The target is a polymerase beta nucleotidyltransferase domain-containing protein from a Candidatus Anoxychlamydiales bacterium; the sequence may represent one domain of it. The site is a helical surface that mixes charged, polar and nonpolar side chains.

Target sequence: MDKINIAKELILKEIPDVMAIYIFGSYASQTQGEKSDIDLAILHDKKISKEYLWNLSQKIATKVQLEIDLIDLLEASTVFAFQIINEGKLLYSSDEKNRAIYENSIDSMYLDLNEMRKDIIENIKKRKEVY

The starting design is a 72-residue minibinder: SSLDFLRKLVANHAPEHQDTPELERFVEKYGGKVSENEEKENEKLQLMFVRFFKAGLYDEAEEVAEELAKRN

In silico complex, binder last:
């Protein structure tokens, strides 16, 4: 049984109502080595305590003998969440519609953030060009 | 052109879905009615279409394609 499947099954055992599980980082880009950390993210309909999630990551790490990074997508920054959903791979989904709605909200927030950055840079340029 | 914008959109964002009969149905219905537009609200709708289409939520994807076509 491969280590990624063991990690997925432990997450499903501890959080049976999890909406989605993503793998990202080196395992998603297929650049992993034998000792590479396993980077996982979960989508759930409510926040999960950081202590609980840390305990689960350590339980998985002990089982697979690798370091585990386990991210709650509801706690991630917009930029980080956008990277995970676009560059990562979906390992599990129990609710395709609500997952798609979540991903749409991240896309929208990411585009809004980029628009704000463009406006700030253009205003700086306008001030410099006038003076 | 011979390459429809919806094909380009799916090829860029969901390449594993570019040769599906579902995409062919969308291209048949909306081909030539949806064009590239870099305005922010159209970019949001384009990504929304991809997310629903990729997830197999074709009724929702069609609602978005209708809106994209109206804005063309």
């Amino acid at each position: 049984m491969d280590k990624i499947n063991i990690a997925k099954e432990l997450i499903l055992k501890e959080i049976p109502d999890v909406m989605a599980i993503y793998i990202f980082g080196s395992y998603a880009s297929q650049t992993q080595g034998e000792k590479s950390d396993i980077d996982l993210a979960i989508l759930h309909d409510k926040k999960i305590s950081k202590e609980y999630l840390w305990n689960l990551s350590q339980k998985i790490a002990t089982k697979v003998q690798l370091e585990i990074d386990l991210i709650d997508l509801l706690e991630a920054s917009t930029v980080f969440a956008f990277q995970i959903i676009n560059e990562g791979k979906l390992l599990y989904s129990s609710d395709e519609k609500n997952r798609a709605i979540y991903e749409n909200s991240i896309d929208s927030m990411y585009l809004d953030l980029n628009e704000m950055r463009k406006d700030i840079i253009e205003n700086i340029k306008k001030r410099k060009e006038v003076y | 052109s011979s390459l429809d914008f919806l094909r380009k959109l799916v090829a860029n964002h969901a390449p594993e879905h570019q040769d599906t009969p579902e995409l062919e149905r969308f291209v048949e219905k909306y081909g030539g009615k949806v064009s590239e537009n870099e305005e922010k609200e159209n970019e949001k709708l384009q990504l929304m279409f991809v997310r629903f289409f990729k997830a197999g939520l074709y009724d929702e994807a069609e609602e978005v394609a209708e809106e994209l076509a109206k804005r063309n």

All structures and binding outcomes here are model predictions, and experiments could show otherwise. Each candidate is made from, and compared with, the best design so far, called the incumbent. Residues numbered up to 72 below are the binder's, and those with higher numbers are the target's.

## Candidate 1

The edit is lysine 44 to glutamate, a charge reversal in helix 3. The starting design has no reliable placement on the target, so Lys44 has no assignable partners. In this binder, the edit is predicted to reduce binding. The candidate also lacks a dependable pose, leaving the cause unclear.

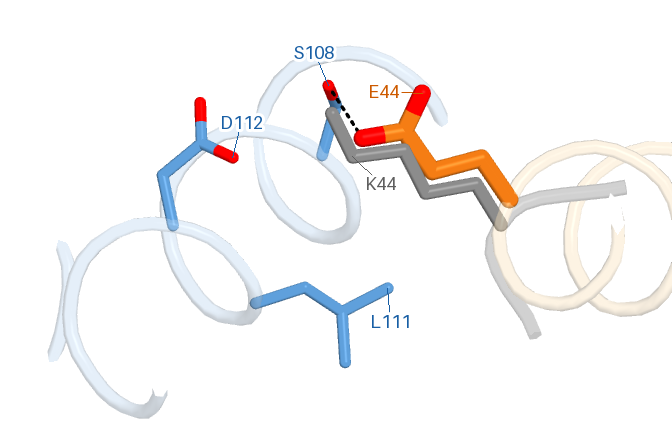
Lysine 44 to glutamate with target Ser108, Leu111 and Asp112; in the close-ups, the old side chain is gray, the new one orange and target residues blue. Each close-up shows one of several predicted models, with close polar atoms joined by dashes; some don't hold up in repeat predictions, and the text doesn't count them.

## Candidate 2

Arginine 51 to glutamine removes a positive charge from helix 3, where contacts are still undefined. The bottom line is poorer predicted binding. Placement remains uncertain, so no particular interaction can be blamed.

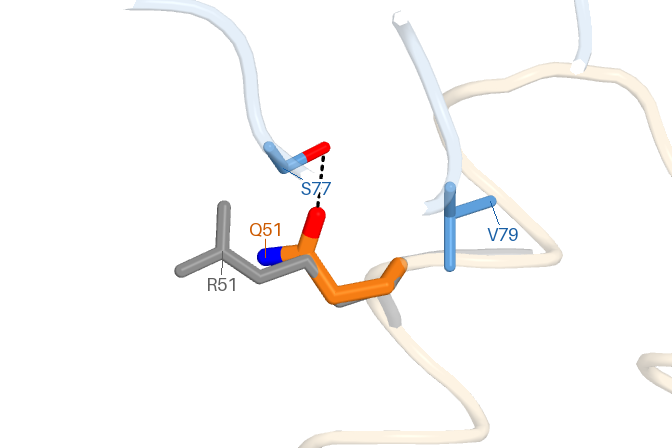
Arginine 51 to glutamine with target Ser77 and Val79, the old binder overlaid on the new pose.

## Candidate 3

Glutamate 43 to aspartate and arginine 51 to alanine shorten two helix 3 side chains with no established partners. With these edits, the binder is expected to bind less tightly. No trustworthy pose emerges, and the two effects cannot be separated.

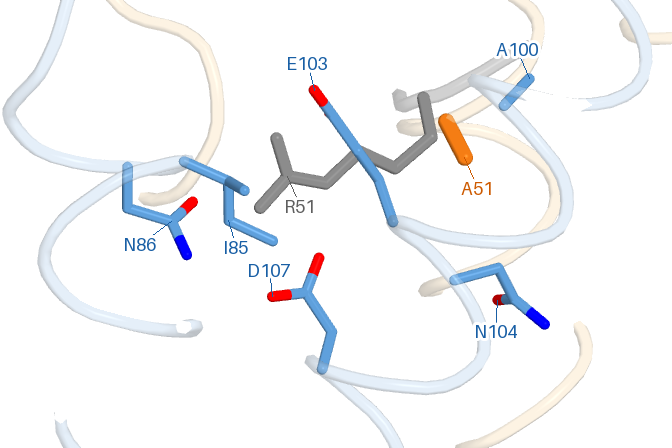
Arginine 51 to alanine with target Ile85, Asn86, Ala100, Glu103, Asn104 and Asp107.

## Candidate 4

Lysine 40 to threonine is paired with methionine 48 to histidine, both in helix 3 and without defined contacts. In summary, the pair is a predicted improvement, and the candidate becomes the incumbent.

A defined interface now appears. Thr40 packs against Leu111 and Glu115 and hydrogen-bonds to Glu115. His48 rests on Asn104 and hydrogen-bonds to its backbone and to Ser108. These polar anchors, about two turns apart, may fix the helix in place, though neither edit can be credited alone.

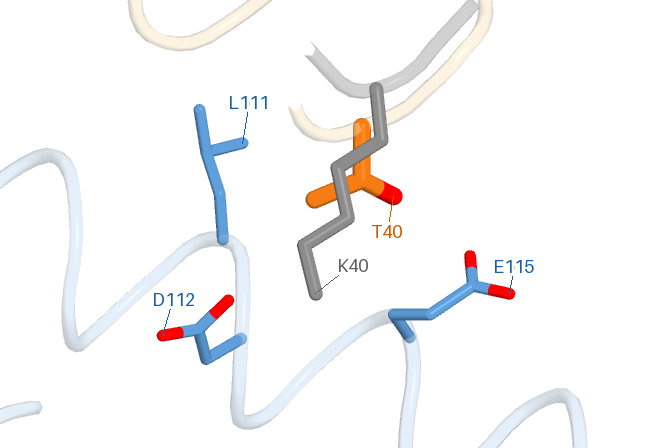
Lysine 40 to threonine with target Leu111, Asp112 and Glu115.

## Candidate 5

The edit is arginine 51 to tyrosine. In the incumbent, Arg51 forms salt bridges with Glu103 and Asp107, lies against Glu103 and Asn104, and hydrogen-bonds to Asn86. The computed effect on binding is strongly detrimental. The candidate has no reliable pose, plausibly because a neutral ring cannot replace a positive group serving two carboxylates.

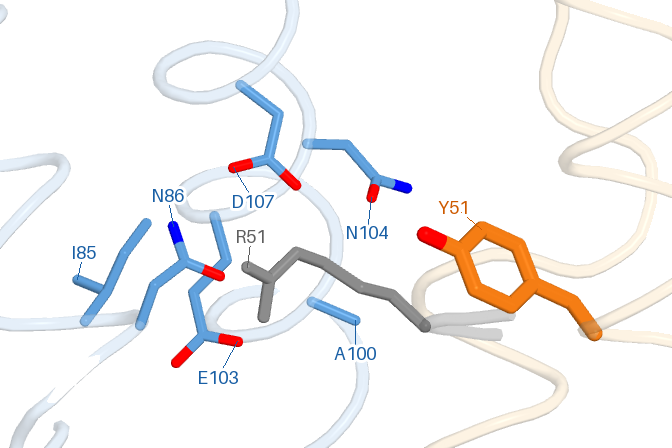
Arginine 51 to tyrosine, overlaid on the earlier pose, with target Ile85, Asn86, Ala100, Glu103, Asn104 and Asp107.

## Candidate 6

Leucine 57 to proline alters a loop residue that packs against Lys97. Predicted binding falls far below the incumbent's. The placement becomes uncertain. Leucine probably covers the hydrocarbon stem of the lysine, which proline's compact ring may not reach.

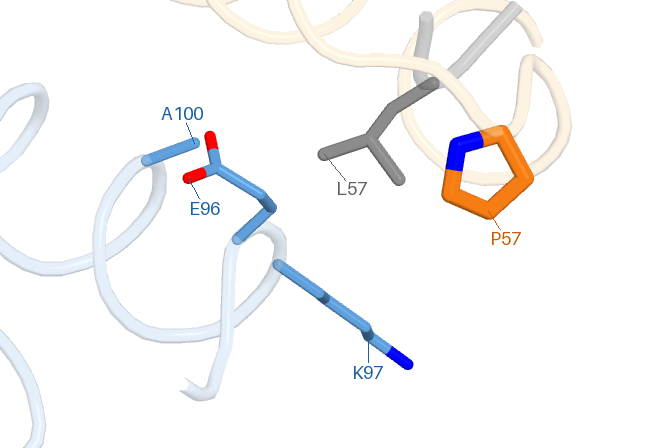
Leucine 57 to proline with target Glu96, Lys97 and Ala100.

## Candidate 7

Leucine 57 to asparagine puts a polar group of similar size at the same Lys97 contact. In this binder, the edit sharply reduces modelled binding. Again no dependable pose results. Since asparagine lacks proline's backbone constraint, lost nonpolar packing is the simpler inference for both.

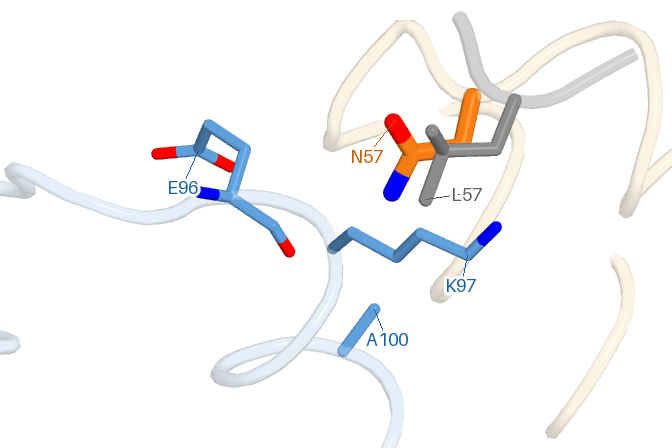
Leucine 57 to asparagine with target Glu96, Lys97 and Ala100.

## Candidate 8

Arginine 51 to tyrosine is combined with glutamate 60 to aspartate. Arg51 pairs with Glu103 and Asp107, while Glu60, in helix 4, packs and forms a salt bridge with Lys97. The net result is much poorer predicted binding. The pose is unresolved, as with tyrosine alone, so little can be learned about Asp60.

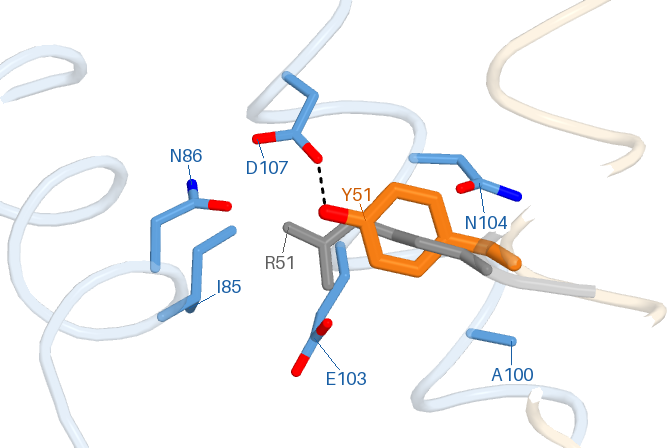
Arginine 51 to tyrosine with target Ile85, Asn86, Ala100, Glu103, Asn104 and Asp107.

## Candidate 9

Leucine 47 to glutamine makes a helix 3 residue polar where it rests against Asp107. With this edit, the binder is predicted to bind far less tightly. It no longer settles into a clear position, suggesting that nonpolar bulk matters here even beside a charged partner.

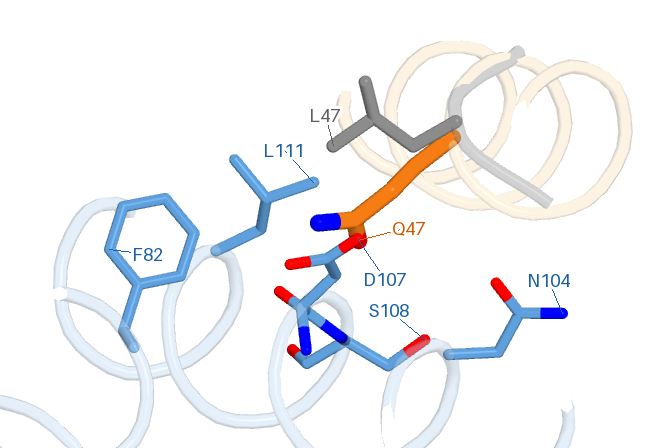
Leucine 47 to glutamine, overlaid on the earlier pose, with target Phe82, Asn104, Asp107, Ser108 and Leu111.

## Candidate 10

Alanine 55 to leucine enlarges a helix 3 residue that only grazes Glu96. Overall, the edit is a large predicted improvement, and it is carried forward.

Leu55 makes only light contact with Glu96, Arg99 and Ala100. Meanwhile, Arg51 gains packing on Ala100 and a hydrogen bond to Asn104, giving up its bond to Asn86. Leucine's own contacts hardly account for so large a gain; it may help seat the helix and its arginine.

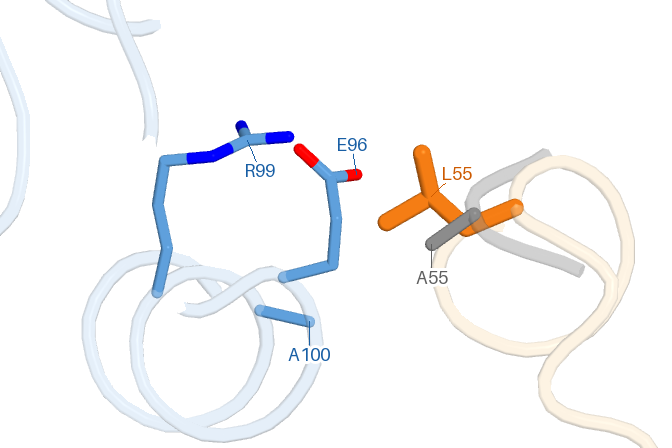
Alanine 55 to leucine with target Glu96, Arg99 and Ala100.

## Candidate 11

Glutamate 38 to arginine reverses the charge of a loop residue with no persistent target contact. The predicted effect on binding is detrimental. Arg38 finds no lasting partner either, so the contacts do not explain the loss.

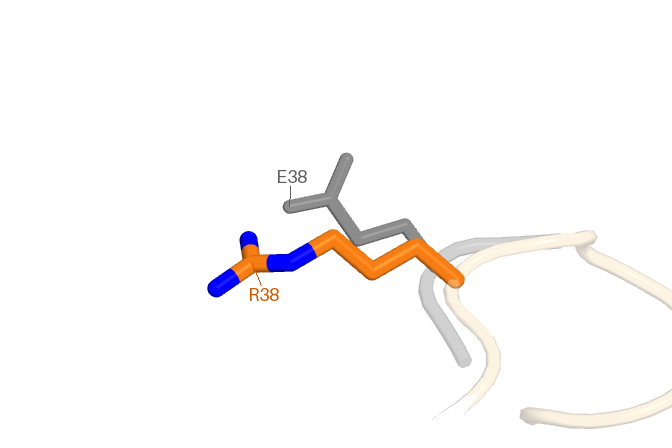
Glutamate 38 to arginine, with no target residue near enough to draw.

## Candidate 12

Leucine 47 to glutamine is now tested in the incumbent carrying Leu55, where Leu47 still lies against Asp107. Computed binding drops steeply. The binder adopts a different pose, in which Gln47 has no consistent target contact. This supports the inference that leucine helps maintain the incumbent's orientation.

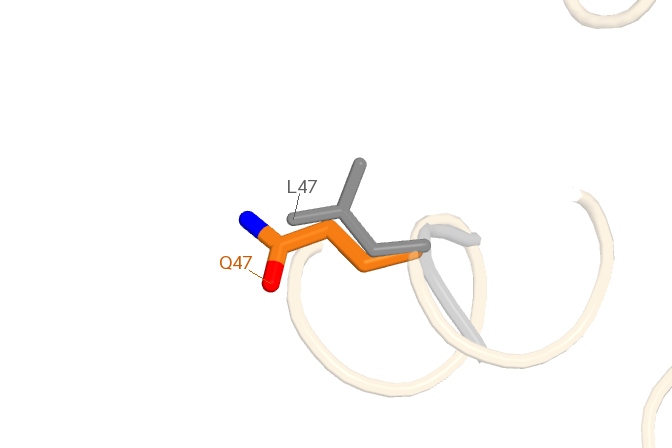
Leucine 47 to glutamine, the old binder overlaid on the new pose, with no target residue near enough to draw.

## Candidate 13

Leucine 47 to glutamate introduces a negative charge at the Asp107 contact. In this binder, the edit is expected to reduce binding greatly. No reliable placement remains. Repulsion from Asp107 may contribute, but neutral glutamine also fares badly, pointing to the loss of nonpolar character.

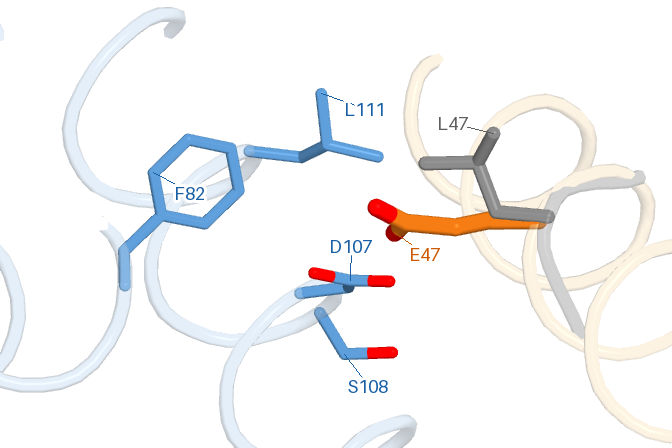
Leucine 47 to glutamate, overlaid on the earlier pose, with target Phe82, Asp107, Ser108 and Leu111.

## Candidate 14

The edit is threonine 40 to arginine. Thr40 touches Leu111 and hydrogen-bonds to Glu115. On balance, predicted binding is essentially unaffected, and the incumbent stays.

Arg40 packs against Asp112 and Glu115 and forms a salt bridge with Asp112. Threonine's contact with Leu111 and its hydrogen bond disappear, as does the packing of Leu47 on Asp107. The gains and losses probably offset each other.

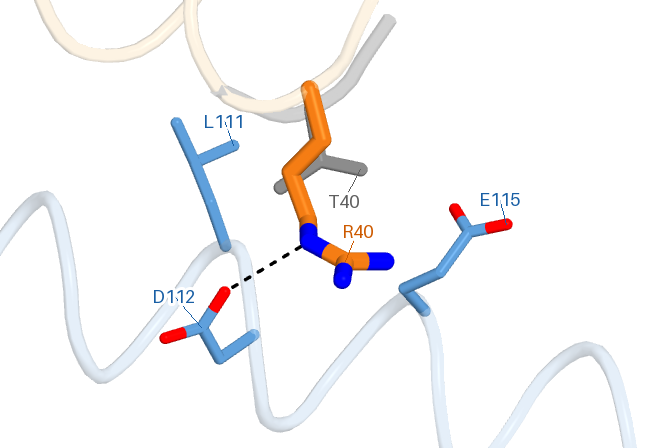
Threonine 40 to arginine with target Leu111, Asp112 and Glu115.

## Candidate 15

Histidine 48 to glutamate accompanies arginine 51 to histidine. His48 hydrogen-bonds to Ser108 and the Asn104 backbone; Arg51 contacts Ala100, Glu103, Asn104 and Asp107. With both edits, the modelled binder holds the target far less tightly. Its position is no longer defined. Making this face more negative likely suits the acidic site poorly, although neither edit is isolated.

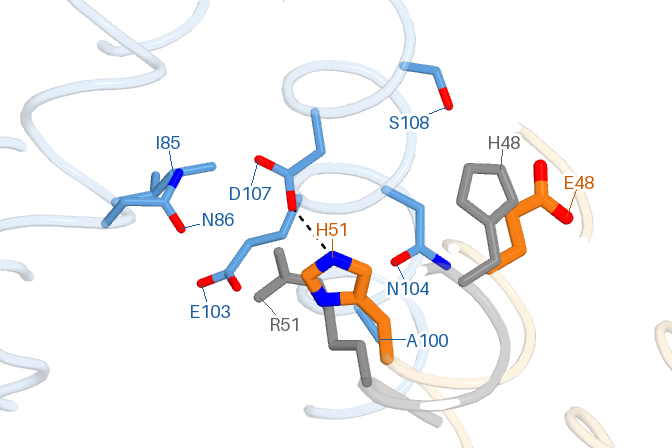
Histidine 48 to glutamate and arginine 51 to histidine with target Ile85, Asn86, Ala100, Glu103, Asn104, Asp107 and Ser108.

## Candidate 16

Glutamate 43 to isoleucine replaces an acidic helix 3 residue that just brushes Leu111. In sum, the edit is a predicted improvement and joins the incumbent. Ile43 packs against Leu111, while Leu47 loses its contact with Asp107. Matching the target's leucine with a nonpolar partner apparently outweighs that loss.

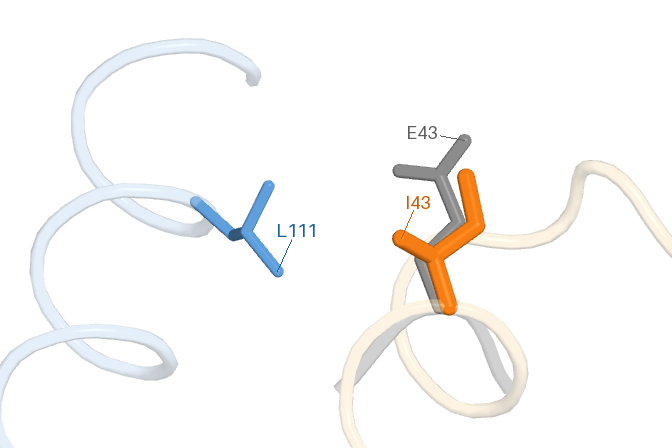
Glutamate 43 to isoleucine with target Leu111.

## Candidate 17

The edit is arginine 51 to asparagine. Arg51 packs along Ala100, Glu103 and Asn104, hydrogen-bonds to Asn104, and forms salt bridges with Glu103 and Asp107. The predicted effect is strongly unfavorable.

Asn51 hydrogen-bonds to Asn104 and Asp107, but the salt bridges and packing are gone. Together with the other replacements here, this suggests that the position needs both reach and positive charge.

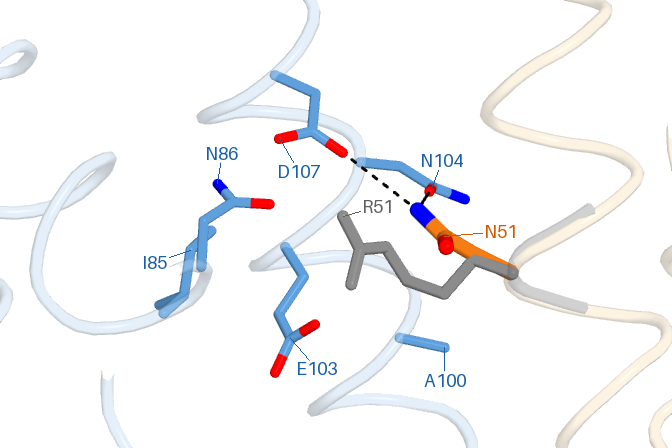
Arginine 51 to asparagine with target Ile85, Asn86, Ala100, Glu103, Asn104 and Asp107.

## Candidate 18

Threonine 40 to histidine is paired with histidine 48 to threonine. Thr40 contacts Leu111 and Glu115, and His48 links Asn104 and Ser108. Modelled binding is well below the incumbent's.

His40 packs against Leu111 and Glu115 and hydrogen-bonds to Asp112. Thr48 still touches Asn104 but makes neither of histidine's hydrogen bonds, and Ile43 loses Leu111. These losses are plausible causes, though the blame cannot be divided between the edits.

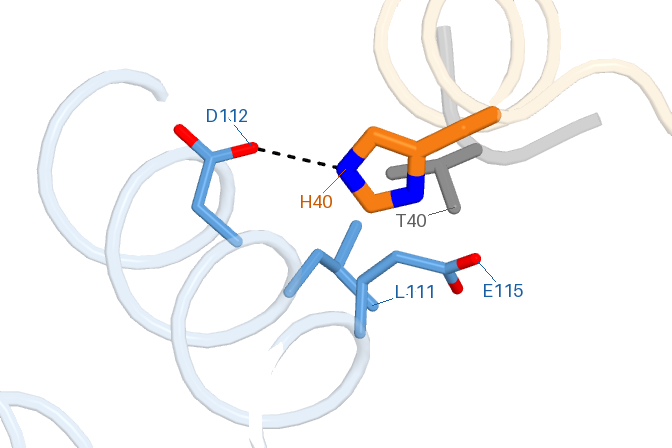
Threonine 40 to histidine with target Leu111, Asp112 and Glu115.

## Candidate 19

Glutamate 41 to lysine reverses a helix 3 charge that lies close to the similarly negative Asp112. In this binder, the edit is predicted to reduce binding severely. The candidate has no dependable pose. Simple charge pairing would suggest the opposite result, and the contacts offer no explanation.

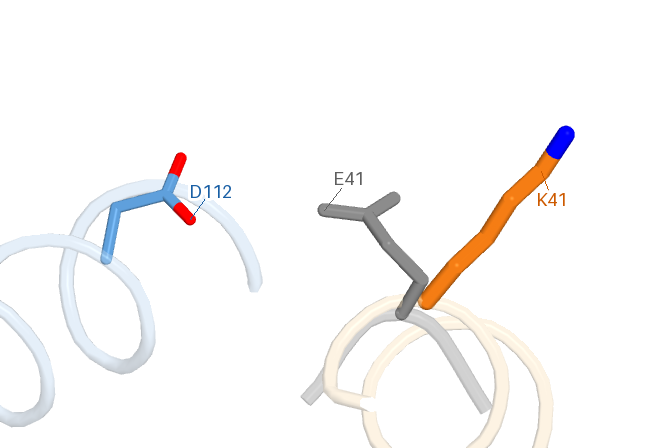
Glutamate 41 to lysine, overlaid on the earlier pose, with target Asp112.

## The resulting design

Candidate 16 is the best overall, with a confidently modelled interface and far better predicted binding than the start. It carries lysine 40 to threonine, glutamate 43 to isoleucine, methionine 48 to histidine and alanine 55 to leucine.

Final sequence: SSLDFLRKLVANHAPEHQDTPELERFVEKYGGKVSENEETENIKLQLHFVRFFKLGLYDEAEEVAEELAKRN

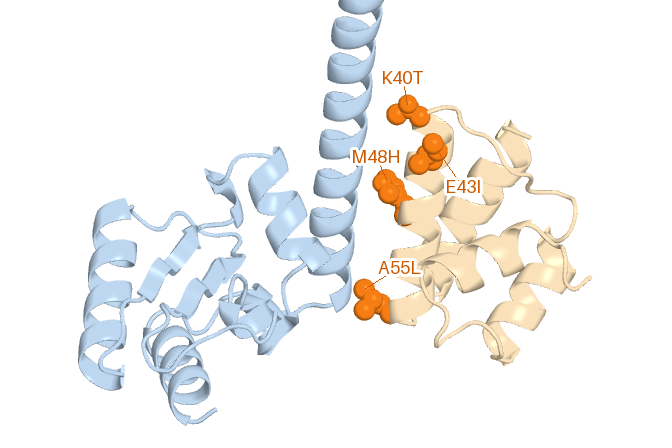
The final complex, with the target pale blue, the binder pale orange and side chains that differ from the start as orange spheres.

## What the target favors

The predictions favor a binder that lays helix 3 along the site. At its center, they favor the long, positive Arg51 against Glu103 and Asp107, with His48 hydrogen-bonding to Ser108 and the Asn104 backbone. At one end, Ile43 provides nonpolar packing on Leu111, Lys44 forms a salt bridge with Asp112, and position 40 accepts threonine or arginine beside Glu115. At the other, leucine is preferred to alanine at 55, Phe52 covers Ala100 and Ile101, and Leu57 and Glu60 meet the stem and charge of Lys97. Phe52 and Glu60 are never tested individually.

The predictions argue against shortening or neutralizing Arg51, placing proline or asparagine at 57, and making Leu47 polar, even though that leucine has no steady contact in the final model. Charge reversals at 38, 41 and 44 are also disfavored, so adding positive charge near this acidic surface does not by itself improve predicted binding.